Scientist: The target is a BppU N-terminal domain-containing protein from Erysipelotrichaceae: MNDIELIRGDTLILDLSITDMDGEAYELQPDDECLFTVKKNVYKKDPVIQKRITGSSFQIEPKDTESLSFGSYVYDVQLTLVSGEVHTIIPPSAFKVLEEVTW

The starting nanobody, numbered sequentially along its chain, is: EVQLVESGGGLVQAGGFLRLSCELRGSSFSTAIIAWFRQAPGKEREFVAGMGANTYYAEFVKGRFTISRDNAKSTVYLQMSSLKPEDTAIYFCARTDIFVSSNYGTNFDYWGRGTQVTVSS

In silico complex, binder last:
């Protein structure tokens, strides 16, 4: 559903829209922790990519993927409020790293 | 409940202009990621233009269409110009929580009913 595909080493721009339980726009606060996390699979403890999201757009940079093996990974986006409440913004979805054709 | 309502479709001569509207109801608009898709009879639905923090256009648009938003009206517009018969399709707007620059059109959760655009030669 929210699957991401990219060529390893490419720059990828992601736009993110966050809404609260009432469907109203939620703007990230400085003390919030909104994390984009990619793992080899859901059972792994250590992410292969983890980026803090501070606004309505963020990037995956060449350095984030240049050392990754090709194949399917899993990602999610999770927001932790100052209160300690944890909200899943994007549920576990596929993150596919494709081989570049151009050298 | 989240609802997307398209309007502005119609019949137009080749080379003409139309402005499509997509009103978002039942959810906050100011951070919404909205895109336009189109589907001609017997063809797969294809991405046209999208707007979140950034603006995106399909290659076939070639500067002929412009996407814009009016937050006060909770509305996204598709300004269409230099229309061609191959632009004939049902145009849908859609909303998503995440938009990815590499694979348009696979991650939209909410869809409008569509508005017909017919371009005569």
């Amino acid at each position: 559903m929210n699957d991401i595909e990219l060529i390893r080493g490419d720059t990828l721009i992601l736009d993110l829209s966050i809404t609260d339980m009432d469907g109203e726009a939620y703007e990230l606060q400085p003390d919030d922790e909104c994390l984009f996390t990619v793992k080899k699979n859901v059972y792994k403890k250590d992410p292969v990519i983890q980026k803090r999201i501070t606004g309505s757009s963020f990037q995956i940079e060449p350095k984030d993927t240049e050392s990754l093996s090709f194949g399917s990974y899993v990602y999610d986006v999770q927001l932790t409020l100052v209160s300690g409440e944890v909200h899943t913004i994007i549920p576990p979805s596929a993150f596919k790293v494709l081989e570049e054709v151009t050298w | 409940e989240v609802q997307l309502v398209e309007s502005g479709g119609g019949l137009v001569q080749a080379g003409g202009f139309l402005r499509l509207s997509c009103e978002l109801r039942g959810s906050s608009f100011s951070t919404a990621i909205i895109a336009w898709f189109r589907q001609a009879p017997g063809k797969e639905r294809e991405f046209v233009a999208g707007m979140g923090a950034n603006t995106y256009y399909a290659e076939f648009v070639k500067g002929r269409f412009t996407i814009s938003r009016d937050n006060a009206k909770s509305t996204v517009y598709l300004q269409m110009s230099s229309l061609k018969p191959e632009d004939t399709a049902i145009y849908f707007c859609a909303r998503t929580d995440i938009f990815v620059s590499s694979n348009y059109g696979t991650n939209f959760d909410y869809w409008g009913r569509g508005t017909q655009v017919t371009v005569s030669s």

Colleague: All structures here, and all verdicts on whether binding rises, falls or holds, come from computation rather than measurement.

Scientist: What does T31V+F99E do to the nanobody?

Colleague: It is predicted to impair binding. In CDR1, T31 has a backbone hydrogen bond to target S17 and rests against A25, while F99 in CDR3 pairs its backbone with target D15. The mutant cannot be placed reliably, so its contacts are unknown. A glutamate near D15 might be repelled, but neither replacement can be blamed individually.

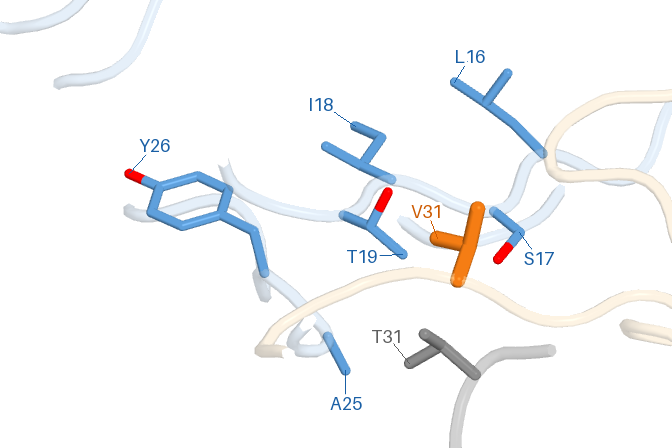
T31V laid onto the template's pose near target S17 and A25, with the old side chain gray, the new one orange and target residues blue. Throughout, dashed lines are the polar contacts of just the one model drawn; the discussion ignores those that don't recur across predictions.

Scientist: How about G52W, in CDR2?

Colleague: The calculation disfavors it. G52 only grazes target D15, and the mutant has no dependable pose. Its neighbors A53 and N54 both hydrogen-bond to D15, so a bulky ring could plausibly disturb them.

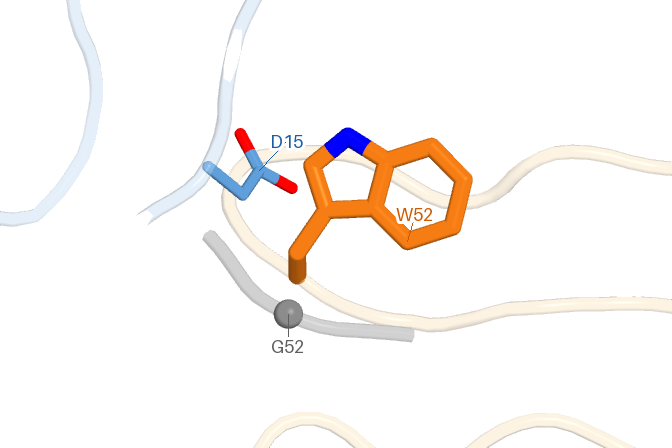
G52W overlaid on the template's pose beside target D15.

Scientist: And S30M, in CDR1?

Colleague: That mutant is inferior by the score. S30 makes only glancing contact with target A25, and with methionine the complex becomes uncertain. So faint a contact does little to explain the result.

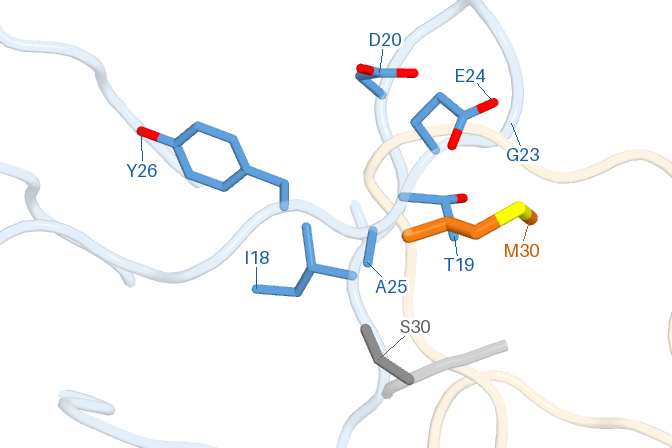
S30M overlaid on the template's pose near target G23, E24 and A25.

Scientist: What happens with N103D, in CDR3?

Colleague: It is predicted to impair binding. N103 hydrogen-bonds to the backbone of target D3, and no trustworthy pose emerges with aspartate. The replacement removes a hydrogen-bond donor and may put a negative charge near the target's acidic D3 and E5.

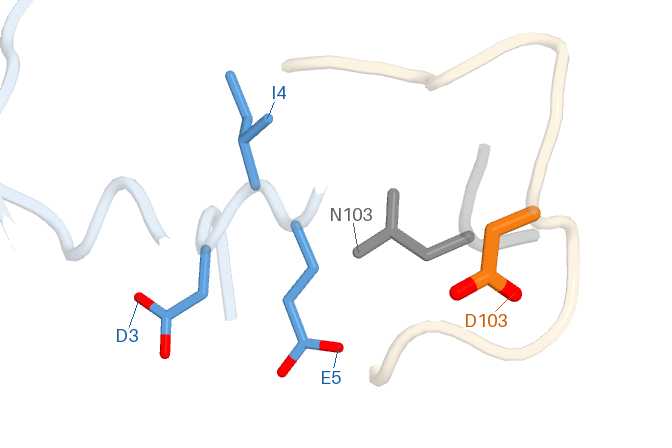
N103D with target D3, I4 and E5.

Scientist: What about Y56F+N103E?

Colleague: The pair is disfavored by the calculation. Y56 in CDR2 lies against target D15 and hydrogen-bonds to it, while N103 bonds to the target's D3 backbone. The mutant's placement is unresolved. An acid at 103 could be the trouble again, but the loss of the tyrosine hydroxyl is not tested separately.

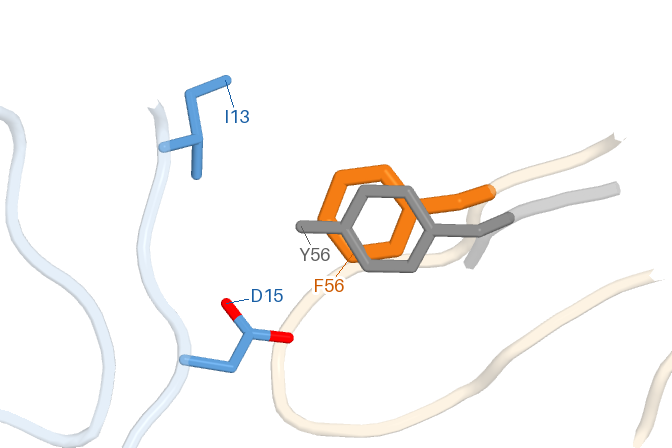
Y56F with target I13 and D15.

Scientist: How does D97N+S102N fare?

Colleague: It is predicted to improve binding, and it becomes the template. Both CDR3 positions keep their hydrogen bonds, 97 to the backbone of target S17 and 102 to that of E5. N102 also gains contact with target L12. That added packing may help, as may shedding a negative charge against an acidic target, though the credit belongs to the pair.

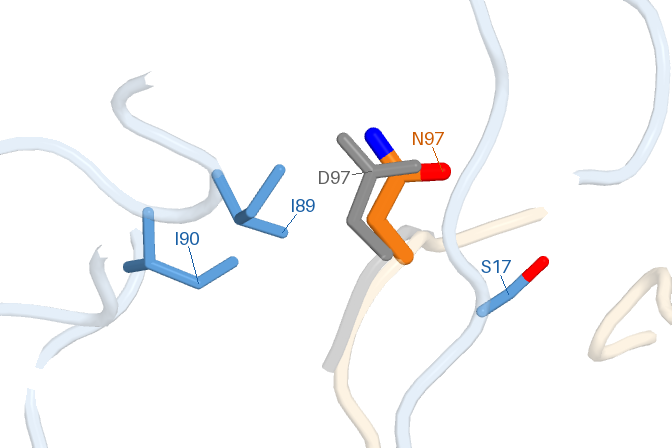
D97N with target S17, I89 and I90.

Scientist: What comes of I98R+S101I, both in CDR3?

Colleague: This mutant is far inferior by the score and lacks a reliable pose. In the template, I98 nestles against target N2, L14, L16 and I90, a largely hydrophobic patch that probably suits arginine poorly. S101 pairs backbones with target I13 and makes another hydrogen bond to that backbone, which isoleucine could disrupt. Either replacement, or both, may be responsible.

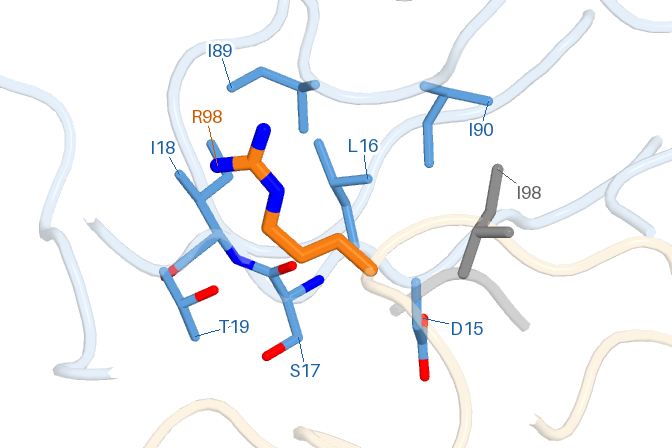
I98R overlaid on the template's pose near target L16 and I90.

Scientist: And I98L?

Colleague: The calculation favors it, so L98 joins the template. Leucine keeps the contacts with target N2, L14 and I90 but gives up L16. The contacts alone do not explain the gain. Perhaps leucine, equally hydrophobic but branching farther from the backbone, fits the patch more comfortably.

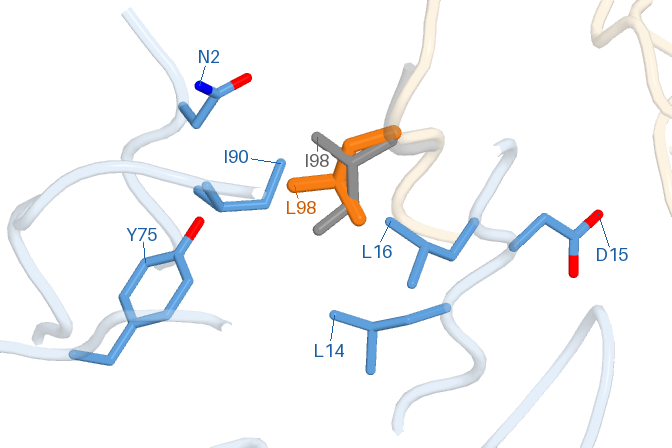
I98L with target N2, L14, L16 and I90.

Scientist: What does G52N do?

Colleague: It is predicted to impair binding severely. Glycine's light touch on target D15 gives way to a complex that cannot be modelled with confidence. Since both asparagine and tryptophan fare poorly, I infer that the site has little room or needs glycine's backbone flexibility.

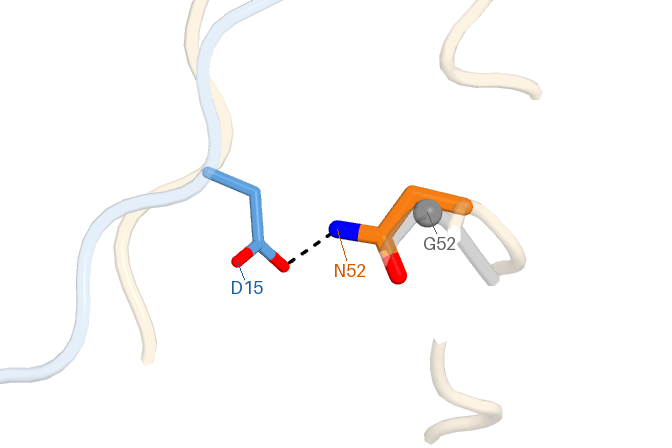
G52N beside target D15.

Scientist: What about L98N?

Colleague: The calculation strongly disfavors it. L98 sits against target N2, L14 and I90, whereas the asparagine mutant has no settled position. The two side chains are similar in size, which suggests that this patch needs a nonpolar partner. Burying an amide against leucine and isoleucine costs hydrogen bonds to water.

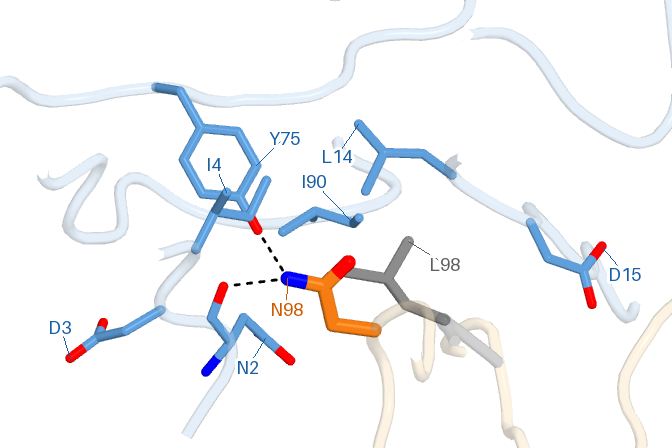
L98N with target N2, L14 and I90.

Scientist: How does G52N+S101N compare with the template?

Colleague: It is far inferior by the score. G52 skims target D15 and S101 hydrogen-bonds to the target's I13 backbone, but the mutant's contacts cannot be determined. G52N alone already carries a large predicted penalty, so this says little about asparagine at 101.

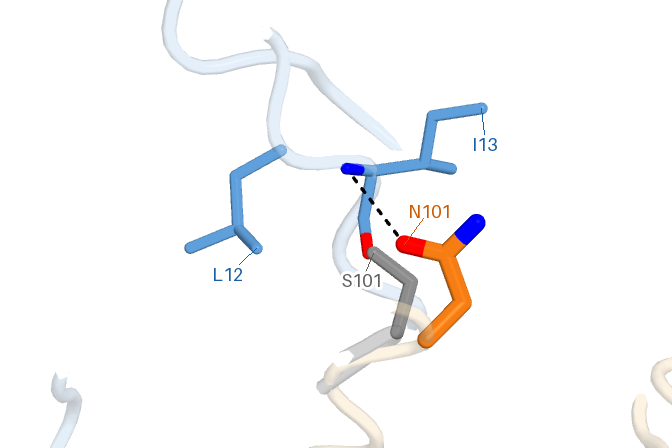
S101N with target L12 and I13.

Scientist: And S30G+A32Q, in CDR1?

Colleague: Binding is predicted to stay about the same, and the template is unchanged. Position 30 still brushes target A25 but leaves E27. Where A32 only grazes target S17, glutamine also reaches T19, G23 and A25, all lightly. Nanobody S28 gains hydrogen bonds to target E24 and the A25 backbone, while both S28 and T31 lose their packing against A25. These gains and losses may cancel.

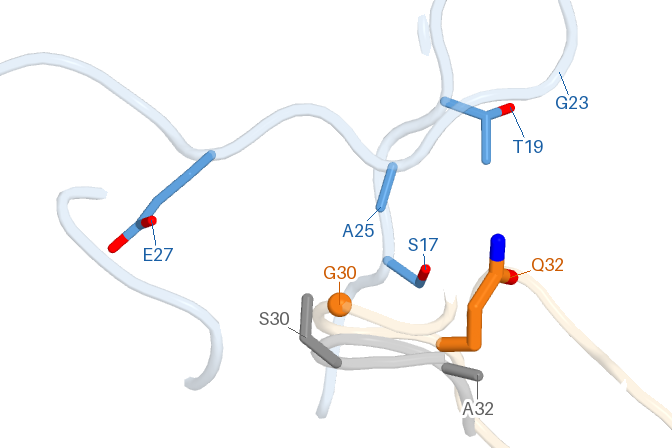
S30G and A32Q with target S17, T19, G23, A25 and E27.

Scientist: What is the result for G52R+F99K?

Colleague: The pair is strongly disfavored by the calculation. G52 and F99 both meet target D15, the first faintly and the second through backbone pairing. Positive charges might seem to suit an aspartate, yet no credible pose results. Losing the glycine could be enough to explain this, so the lysine's role stays open.

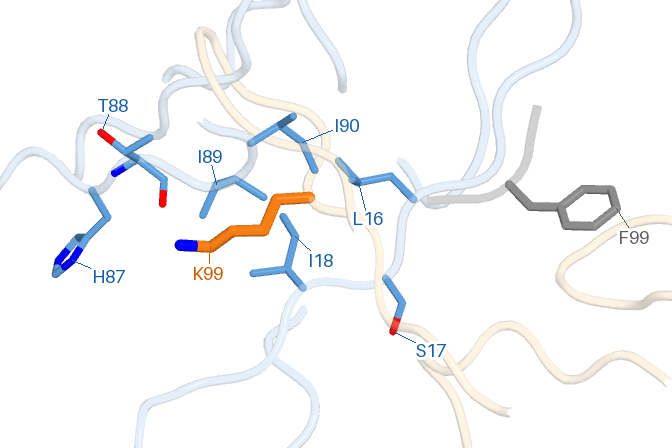
F99K overlaid on the template's pose near target L16, S17 and I90.

Scientist: What about F99L?

Colleague: It is superior by the score and is carried into the template. The backbone pairing with target D15 persists, and over in CDR1, S28 gains a hydrogen bond to target E24. No new contact at 99 accounts for the gain. Leucine may simply let the loop settle better.

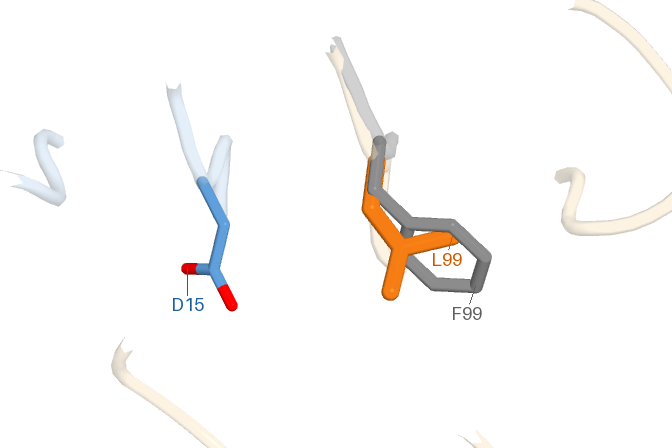
F99L beside target D15.

Scientist: And L99V?

Colleague: Predicted binding is greatly impaired. Valine retains the same backbone pairing with target D15, so the contacts leave this unexplained. Phenylalanine and leucine both reach farther and are unbranched at the beta carbon, so valine's length or branching may suit the loop poorly.

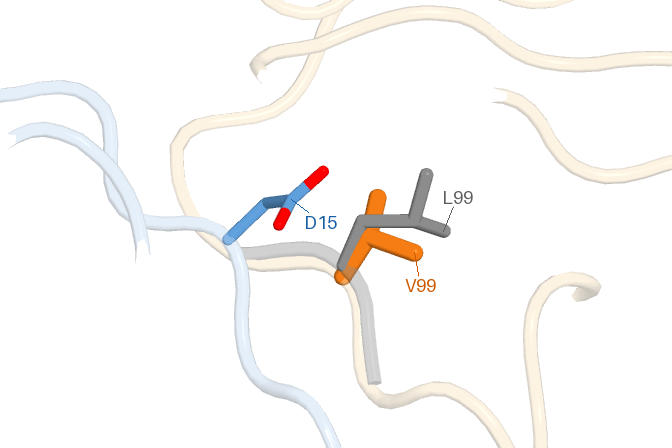
L99V beside target D15.

Scientist: How does Y56F+V100L turn out?

Colleague: The calculation favors it, and both replacements enter the template. Without its hydroxyl, residue 56 loses its hydrogen bond and packing with target D15 and lies against I13 instead. In CDR3, V100 touches target L12 and L14, while leucine touches I4 and L14. Both new side chains thus meet nonpolar partners, which may explain the gain, although their shares cannot be separated. Y56F also appears in the disfavored mutant with N103E, so its removal of the D15 bond need not be the cause there.

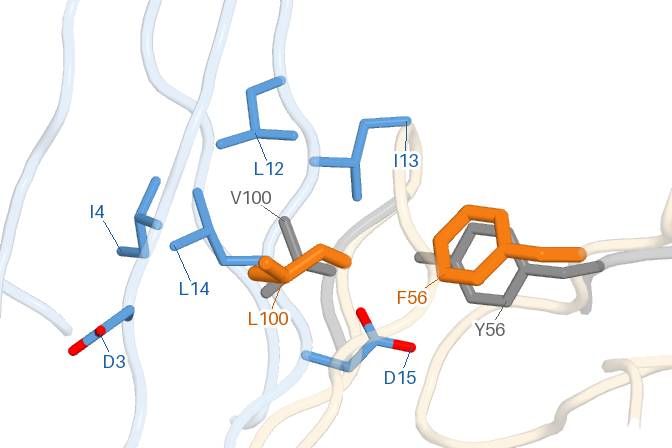
Y56F and V100L with target I4, L12, I13, L14 and D15.

Scientist: Which design is best overall?

Colleague: The one carrying Y56F+D97N+I98L+F99L+V100L+S102N. It is far superior to the start by the score, and its interface is modelled with confidence. Its sequence is: EVQLVESGGGLVQAGGFLRLSCELRGSSFSTAIIAWFRQAPGKEREFVAGMGANTFYAEFVKGRFTISRDNAKSTVYLQMSSLKPEDTAIYFCARTNLLLSNNYGTNFDYWGRGTQVTVSS

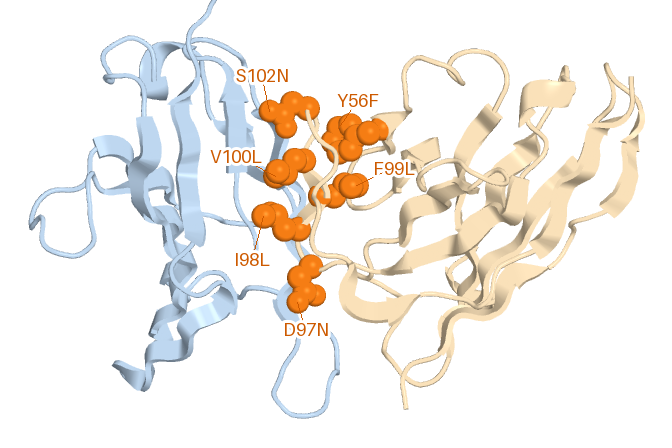
The final complex, with the target pale blue, the nanobody pale orange and side chains that differ from the start as orange spheres.

Scientist: So what does this target want from a binder?

Colleague: The predictions favor a CDR3 that runs alongside a target strand, with nanobody residues 97, 99 and 101 pairing backbones with target S17, D15 and I13. Between them, they favor leucines at 98 and 100, covering the target's hydrophobic I4, L14 and I90. Leucine is also preferred at 99. Asparagines at 97 and 102 are favored as a pair, as is phenylalanine at 56, against target I13, together with L100.

Around that core, nanobody A53 and N54 hydrogen-bond to target D15, I33 covers target D15 through S17, and S27, S28 and T31 hold target G23 through A25 and S17. Most of these supporting positions are never varied, so their ideal side chains are unknown.

The predictions argue against replacing the nanobody's G52, and against a polar residue at 98, valine at 99, methionine at 30 or an acid at 103. Above all, they favor preserving the backbone pairing while refining the shape of the nonpolar side chains around it.